Biochemist: A glutamine on a strand near the target's C-terminus sits among several antibody side chains. What are the molecules around it? I have a bacterial acyltransferase, possibly just one domain: MNGALVMAEERIEIGSHCLISWNVGIADSDFHPLAPAQRIIDAHALAPFFKDRPPRPALRTAPVIISDNVWIGMNAIILKGVTIGENSVVAAGAVVTKSVPANVVVAGNPAVVTKQLDAS

The starting binder is an antibody Fv, with heavy and light chains each numbered sequentially: VH: QVQLQQSGPRLVRPSQTLSLTCAISGDSITTRGEAWSWIRQSPSRGLEWLGRTTYFDSVRRDYAVSVKSRITVNPDTSRNQFTLQLNSVTPEDTALYYCARGIYKGVALYFDYWGQGTLVTVSS VL: QSALTQPASVSGSPGQSITISCTGTSSVIAFLDHLSWYQQHPDKAPKVLLYDVNDRPSGVSSRFSGSKSGNTASLTISGLQAEDQADYHCSSPTGSSNSVFGGGTKLTVL

A model of the two together, with the target as the first chain:
């Protein structure tokens, strides 16, 4: 993977024959809680200068699965819980927030289907 | 308003080719973001998607793995219709066949208009 | 075994709310955010009720609503009417290009 950032808290699976371009982000986690009060606790838990740091709040995670023969363009981001179906293409700079069917091209933020590919 | 009208034979002998036609009115088969599908229904398997054709920058086709070796879906843009060909049929291909329009909303594909259905029996 | 499992039948009385479940296997669970629901009256083609779990196409009554929790999507029909007596099908994509359908649920209005 050419300069891709893969941040696994639970599970990230990448199938065979995938092409993952430069500067792709793949993460199976929200990294921080969405609730503001919990996020303050998380900031304190991570601060290196606190003596009595609290435990981190639970993170929301969901596995990411990249199926076979997927092409992920440069600067694309794949968020938690997403499965990219077989042969699909994630266009450069796309932000994939929902699972992508097989044999399609998705683009944009949030990514949407812009083309169907021939699977035959 | 979009309407899908099916036609084709209702009896096909084993080993022959099942052929059905779906004529479209109120829409164009070349409209981007639309997928024109064949779906069949039988008591043993329920609803089963078979294949589709789309027209993004060119004609594209996609087929269910279970029938991929035997199926062809062909658009006819001049007549605004599309066909199903299913080769080498057996009695297990006996079903009520529907054509349907699939519509993409974001990444979701759902079938918003359906033909009236054609019951095809495969037997001697 | 179907990737989407529905109960074979459900029943309810006029005015009640009823819920029809659609449970996905591991091959489908990641795609349940794209789940759609179809109503099919006898001798008629299916008609779409919902897509993306709870998004409603134009012309579909707000009595139909959907939800998802874990591996299960649900269709809820509120204010049950005699005309709601039909078969109901759920559908979802998979990672292998197919759209799969549940086995269908027959709703009887008592």
């Amino acid at each position: 993977m050419n300069g891709a950032l893969v941040m696994a808290e639970e599970r990230i699976e990448i199938g065979s024959h995938c092409l993952i371009s430069w500067n792709v982000g793949i993460a199976d986690s929200d990294f921080h809680p969405l609730a503001p009060a919990q996020r303050i606790i998380d900031a304190h838990a991570l601060a290196p200068f606190f003596k009595d740091r609290p435990p981190r709040p639970a993170l929301r995670t969901a596995p990411v699965i990249i199926s076979d023969n997927v092409w992920i363009g440069m600067n694309a981001i794949i968020l938690k819980g997403v499965t990219i179906g077989e042969n699909s293409v994630v266009a450069a700079g796309a932000v994939v927030t929902k699972s992508v069917p097989a044999n399609v091209v998705v683009a944009g933020n949030p990514a949407v289907v812009t083309k169907q590919l021939d699977a035959s | 308003q979009v309407q899908l009208q099916q036609s084709g034979p209702r009896l096909v002998r084993p080993s022959q080719t099942l052929s059905l036609t779906c004529a479209i009115s109120g829409d164009s088969i070349t409209t981007r973001g639309e997928a024109w599908s064949w779906i069949r229904q039988s008591p043993s398997r329920g609803l089963e998607w078979l294949g589709r054709t789309t027209y993004f920058d060119s004609v594209r086709r996609d087929y269910a793995v279970s029938v991929k070796s035997r199926i062809t879906v062909n658009p006819d843009t001049s007549r605004n219709q599309f066909t199903l060909q299913l080769n080498s049929v057996t009695p297990e291909d006996t079903a009520l066949y529907y054509c349907a329009r699939g519509i993409y909303k974001g990444v979701a594909l759902y079938f918003d208009y359906w033909g009236q259905g054609t019951l095809v029996t495969v037997s001697s | 075994q179907s990737a989407l499992t529905q109960p074979a039948s459900v029943s309810g009385s006029p005015g009640q709310s009823i819920t029809i479940s659609c449970t996905g296997t591991s091959s489908v669970i990641a795609f349940l955010d794209h789940l759609s629901w179809y109503q099919q009256h006898p001798d008629k083609a299916p008609k779409v009720l919902l897509y993306d779990v709870n998004d409603r196409p134009s012309g579909v009554s707000s009595r139909f609503s959907g939800s998802k929790s874990g591996n299960t999507a649900s269709l809820t029909i509120s204010g049950l009417q005699a005309e709601d007596q039909a078969d109901y099908h759920c559908s979802s994509p998979t990672g292998s290009s197919n759209s799969v359908f549940g086995g269908g649920t027959k709703l009887t209005v008592l």

Structural biologist: That glutamine is target Q116. The heavy chain covers it and the stretch from target V112 to D118, while the light chain meets loops around target T83, E86 and S99. The structures and binding effects are all model predictions, so experiments might show something different.

Biochemist: What does light S96L do?

Structural biologist: It is predicted to weaken binding greatly. The serine, in CDR-L3, only grazes target E86 and A102, and with leucine the antibody has no reliable placement. There may be little room for a larger, greasy side chain, but such faint contacts don't establish that.

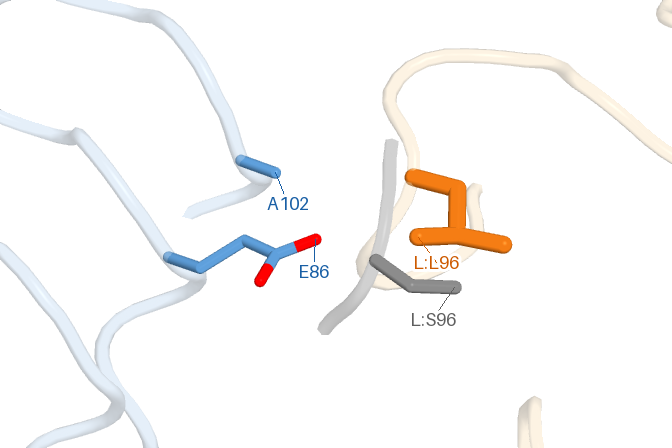
Light S96L near target E86 and A102, with the old side chain gray, the new one orange and target residues blue. Throughout, dashed lines are the polar contacts of just the one model drawn; only those that persist from model to model count as bonds in the text.

Biochemist: What about heavy R52T and R60K with light F31Y and S96M?

Structural biologist: That variant ranks far lower than the start. In CDR-H2, heavy R52 originally rests against target Q116 and heavy R60 against target D118, while light F31 in CDR-L1 covers target T83 and S99. The new complex is too uncertain to read, and no single edit can be blamed.

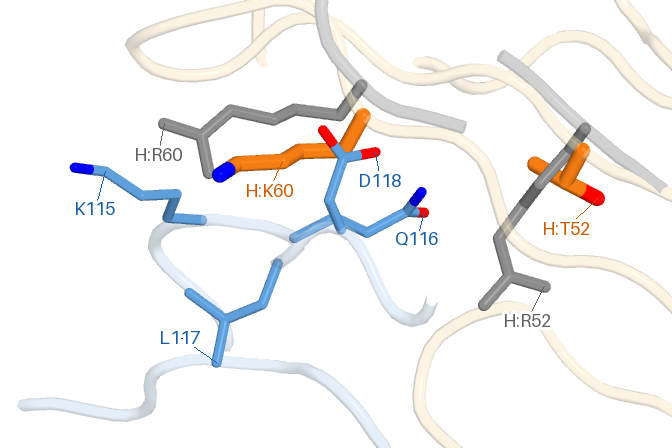
Heavy R60K and R52T, laid onto the earlier design's pose, with target K115, Q116, L117 and D118.

Biochemist: And heavy R61N alone?

Structural biologist: A large predicted loss. This CDR-H2 arginine hydrogen-bonds to target D118 through its own backbone. Asparagine could do that too, yet the variant finds no dependable fit. Perhaps arginine's length or positive charge helps beside the acidic residue.

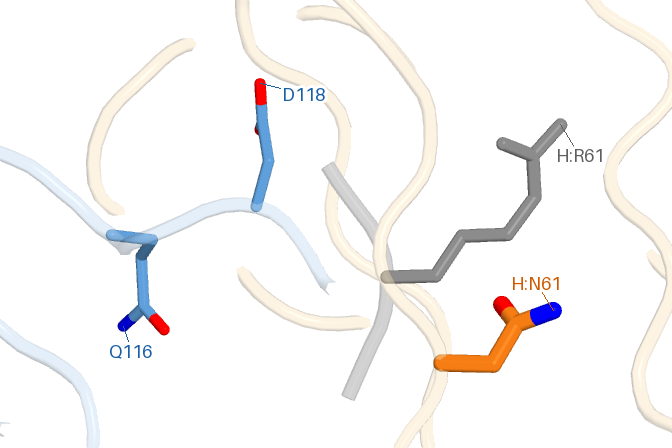
Heavy R61N with target Q116 and D118.

Biochemist: How does heavy R60T fare?

Structural biologist: Predicted binding is improved, and this becomes the baseline. The arginine puts a positive charge close to target K115. Threonine removes it, keeps the contact with target D118, fits against L117 and hydrogen-bonds to Q116. Heavy T54 also gains a hydrogen bond to that glutamine. Less repulsion and a closer polar fit probably both contribute.

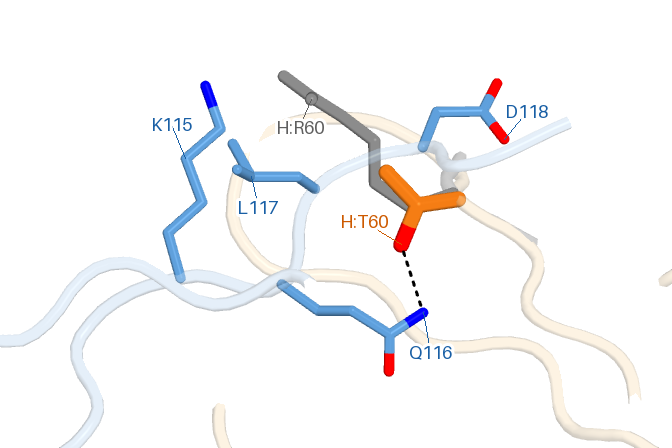
Heavy R60T with target K115, Q116, L117 and D118.

Biochemist: On that baseline, what about heavy R52H, F56I and G106L with light F31W?

Structural biologist: The variant is predicted to bind much worse. In the baseline, heavy R52 hydrogen-bonds to target Q116, heavy F56 lies along target T114 to Q116, and heavy G106 pairs backbones with target V113. These change together with the light F31 ring, and without a trustworthy structure I can't separate their effects.

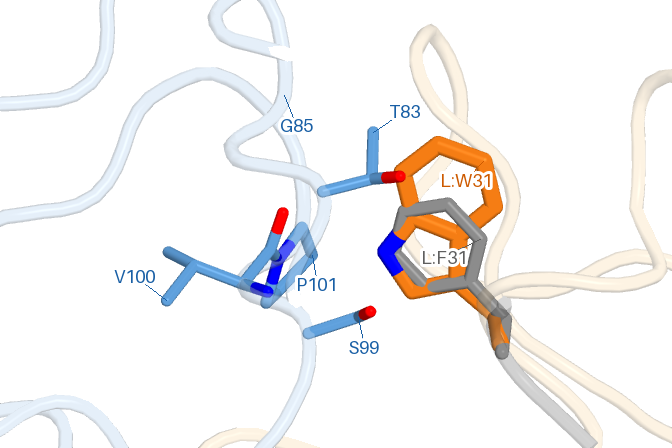
Light F31W with target T83, G85, S99, V100 and P101.

Biochemist: What does heavy Y104K do?

Structural biologist: Predicted binding is sharply reduced. This CDR-H3 tyrosine leans on target V113 and hydrogen-bonds to Q116. Lysine leaves the binding mode unresolved. A flexible, charged chain is presumably a poor substitute for a ring offering both a flat surface and a hydroxyl.

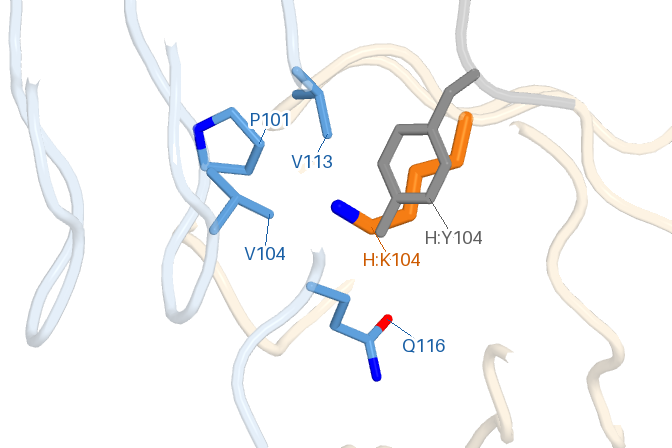
Heavy Y104K, laid onto the earlier design's pose, with target P101, V104, V113 and Q116.

Biochemist: And heavy D57S and R61N with light I29V and T94D?

Structural biologist: They rank far below the baseline, with no settled placement. Beforehand, heavy D57 just brushes target K115, light T94 brushes target P101 and A102, and light I29 makes no lasting contact. Replacing heavy R61, which bonds to target D118, is a plausible cause given its earlier result, but this variant doesn't isolate it.

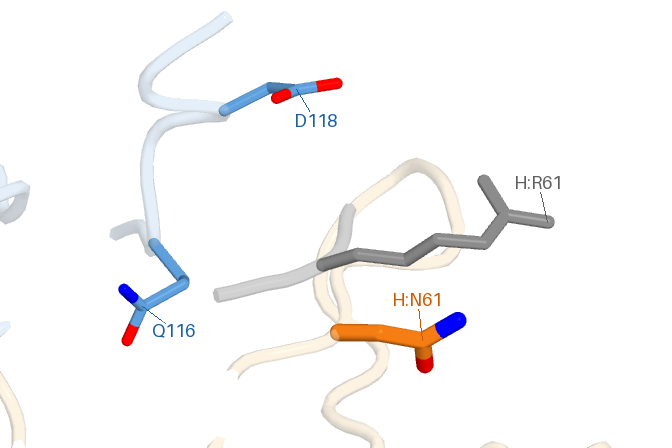
Heavy R61N, from the combined variant, beside target Q116 and D118.

Biochemist: How about light F31H?

Structural biologist: It is predicted to weaken binding considerably. Phenylalanine sits against target T83 and S99, whereas histidine only skims them and V100. Heavy D62 also loses its hydrogen bond and packing with target N103. New contacts, heavy T60 with target Q116 and light A30 with target T83, don't compensate. I infer that this patch prefers the larger, less polar ring.

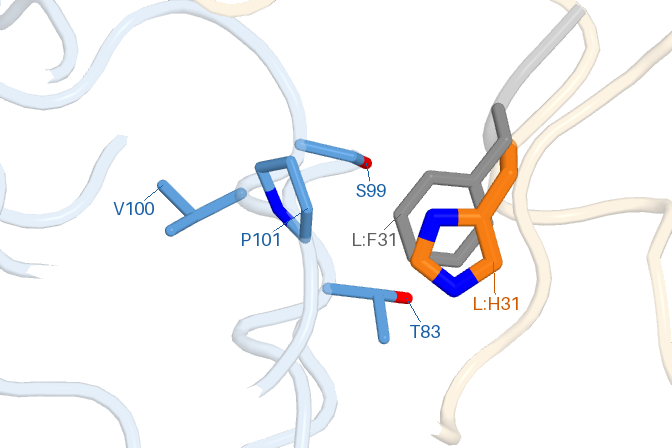
Light F31H with target T83, S99, V100 and P101.

Biochemist: What happens with heavy G106I?

Structural biologist: It ranks lower. The CDR-H3 backbone still pairs with target V113, and isoleucine adds contact with target V112, but heavy T54 loses its hydrogen bond to target Q116. The branched side chain may shift the fit enough to cost more than it adds.

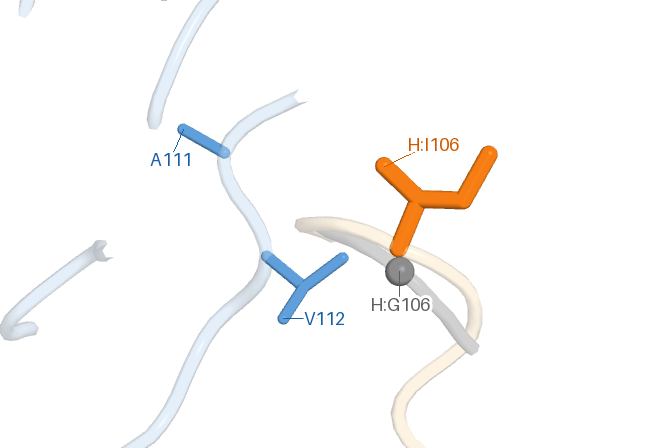
Heavy G106I with target A111 and V112.

Biochemist: And heavy R61N alone, now that heavy T60 is present?

Structural biologist: Predicted binding is reduced. The backbone hydrogen bond to target D118 disappears, and asparagine makes only glancing contact from target Q116 to A119. Heavy T60 engages target Q116 more, but heavy Y104 loses its hydrogen bond there. Arginine seems to help position this segment in both backgrounds.

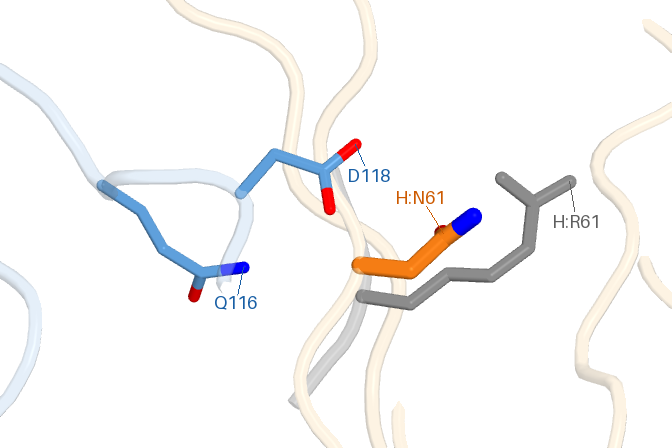
Heavy R61N shown against target Q116 and D118.

Biochemist: What about heavy R32E, F56I and R61Q with light F31Y?

Structural biologist: That is a large predicted loss. Heavy R32, in CDR-H1, hydrogen-bonds to the backbone of target T114, and glutamate reverses its charge. The other edits alter residues touching target T114 to Q116, D118, T83 and S99. The resulting arrangement is uncertain, so any of them could be responsible.

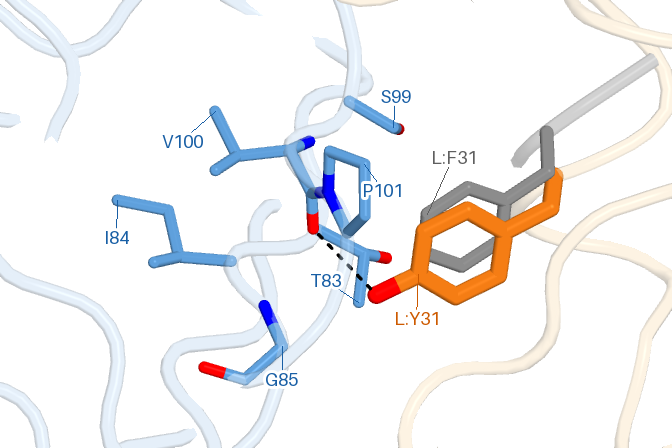
Light F31Y with target T83 to G85 and S99 to P101.

Biochemist: And heavy F56D, T60A and R61G with light F31W?

Structural biologist: The variant is predicted to bind far worse, and its contacts can't be assigned. Alanine lacks the hydroxyl that heavy T60 offers target Q116, glycine may loosen the backbone beside target D118, and both aromatic contacts change. Those remain possibilities only.

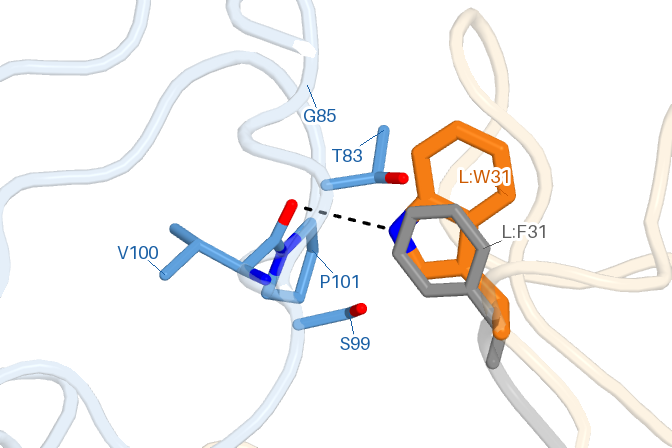
Light F31W beside target T83, G85 and S99 to P101.

Biochemist: What does heavy V59L do?

Structural biologist: It is predicted to strengthen binding, and joins heavy R60T in the baseline. Neither valine nor leucine at this CDR-H2 position touches the target consistently. Elsewhere, heavy F56 gains contact with target V113, heavy D62 with target Q116, and heavy Y63 with target A119. Heavy T60 loses contact with target L117, and heavy Y104 its hydrogen bond to target Q116. The benefit looks indirect, perhaps through how the loop sits.

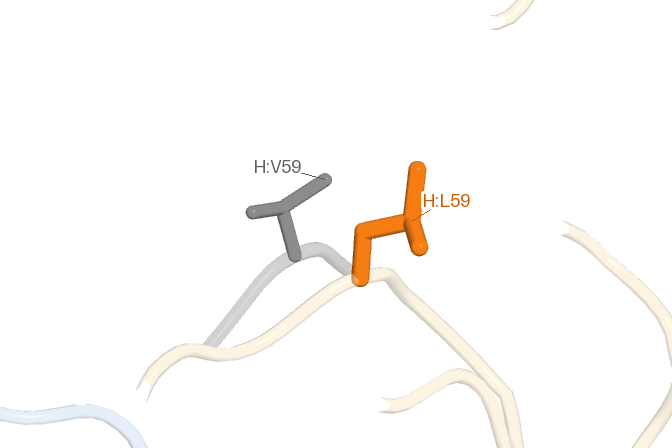
Heavy V59L, with no target residue near enough to be drawn.

Biochemist: How about heavy E34L and F56S with light P93A and G95R?

Structural biologist: Together they give a predicted gain and are carried forward. Heavy L34 in CDR-H1 makes a backbone hydrogen bond to target Q116, where the glutamate has no regular contact. Light R95 in CDR-L3 keeps glycine's backbone pairing with target E86 and adds packing against target T83. Heavy S56 gives up the ring's contacts with target V113 to K115, and light A93, like the proline, hardly reaches target P101.

Meanwhile, heavy R52 bonds to the backbone of target L117, heavy T60 touches that leucine again, and heavy R61 pairs backbones with target S120. Heavy T54 and T60 lose their hydrogen bonds to target Q116. A fuller hold on the target's tail may explain the gain, but the credit belongs to the set.

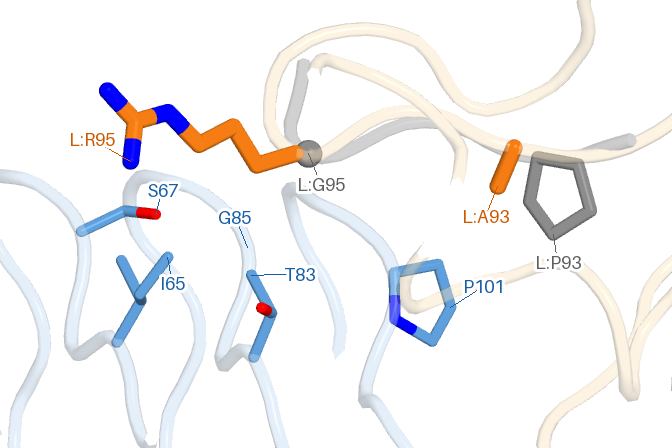
Light G95R and P93A with target I65, S67, T83, G85 and P101.

Biochemist: Which design ranks highest overall?

Structural biologist: That one, carrying heavy E34L, F56S, V59L and R60T with light P93A and G95R. It is predicted to bind far better than the start, and its interface is modelled with confidence. Its sequence is: VH: QVQLQQSGPRLVRPSQTLSLTCAISGDSITTRGLAWSWIRQSPSRGLEWLGRTTYSDSLTRDYAVSVKSRITVNPDTSRNQFTLQLNSVTPEDTALYYCARGIYKGVALYFDYWGQGTLVTVSS VL: QSALTQPASVSGSPGQSITISCTGTSSVIAFLDHLSWYQQHPDKAPKVLLYDVNDRPSGVSSRFSGSKSGNTASLTISGLQAEDQADYHCSSATRSSNSVFGGGTKLTVL

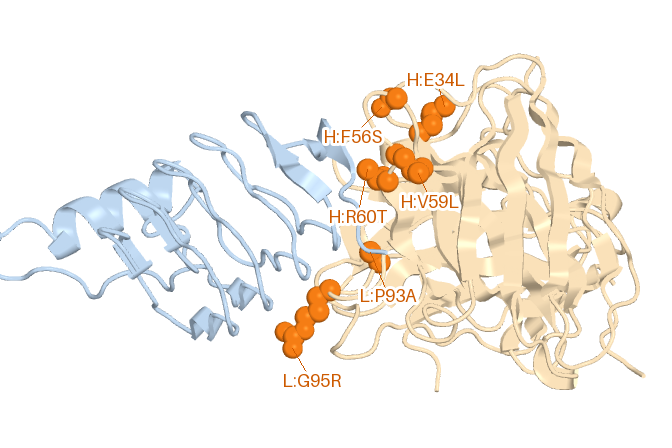
The final complex, with the target pale blue, the binder pale orange and side chains that differ from the start as orange spheres.

Biochemist: So what does this target want from a binder?

Structural biologist: The predictions favor surrounding target Q116 with heavy R52, T54, Y104 and the backbone of heavy L34, then following the tail to target S120 with heavy R61 and the heavy framework residues D62, Y63 and K68. They favor a small, neutral, polar side chain at heavy 60, leucine at heavy 59, arginine at heavy 61, tyrosine at heavy 104 and glycine at heavy 106, where the backbone pairs with target V113.

On the light chain, they favor phenylalanine at 31 against target T83 and S99, with light A30 and H34 hydrogen-bonding to that serine. Light 95 pairs backbones with target E86 and accommodates arginine, at least alongside its companion edits.

They disfavor arginine at heavy 60 beside target K115, asparagine at heavy 61, lysine at heavy 104, histidine at light 31, and bulky aliphatic side chains at heavy 106 or light 96.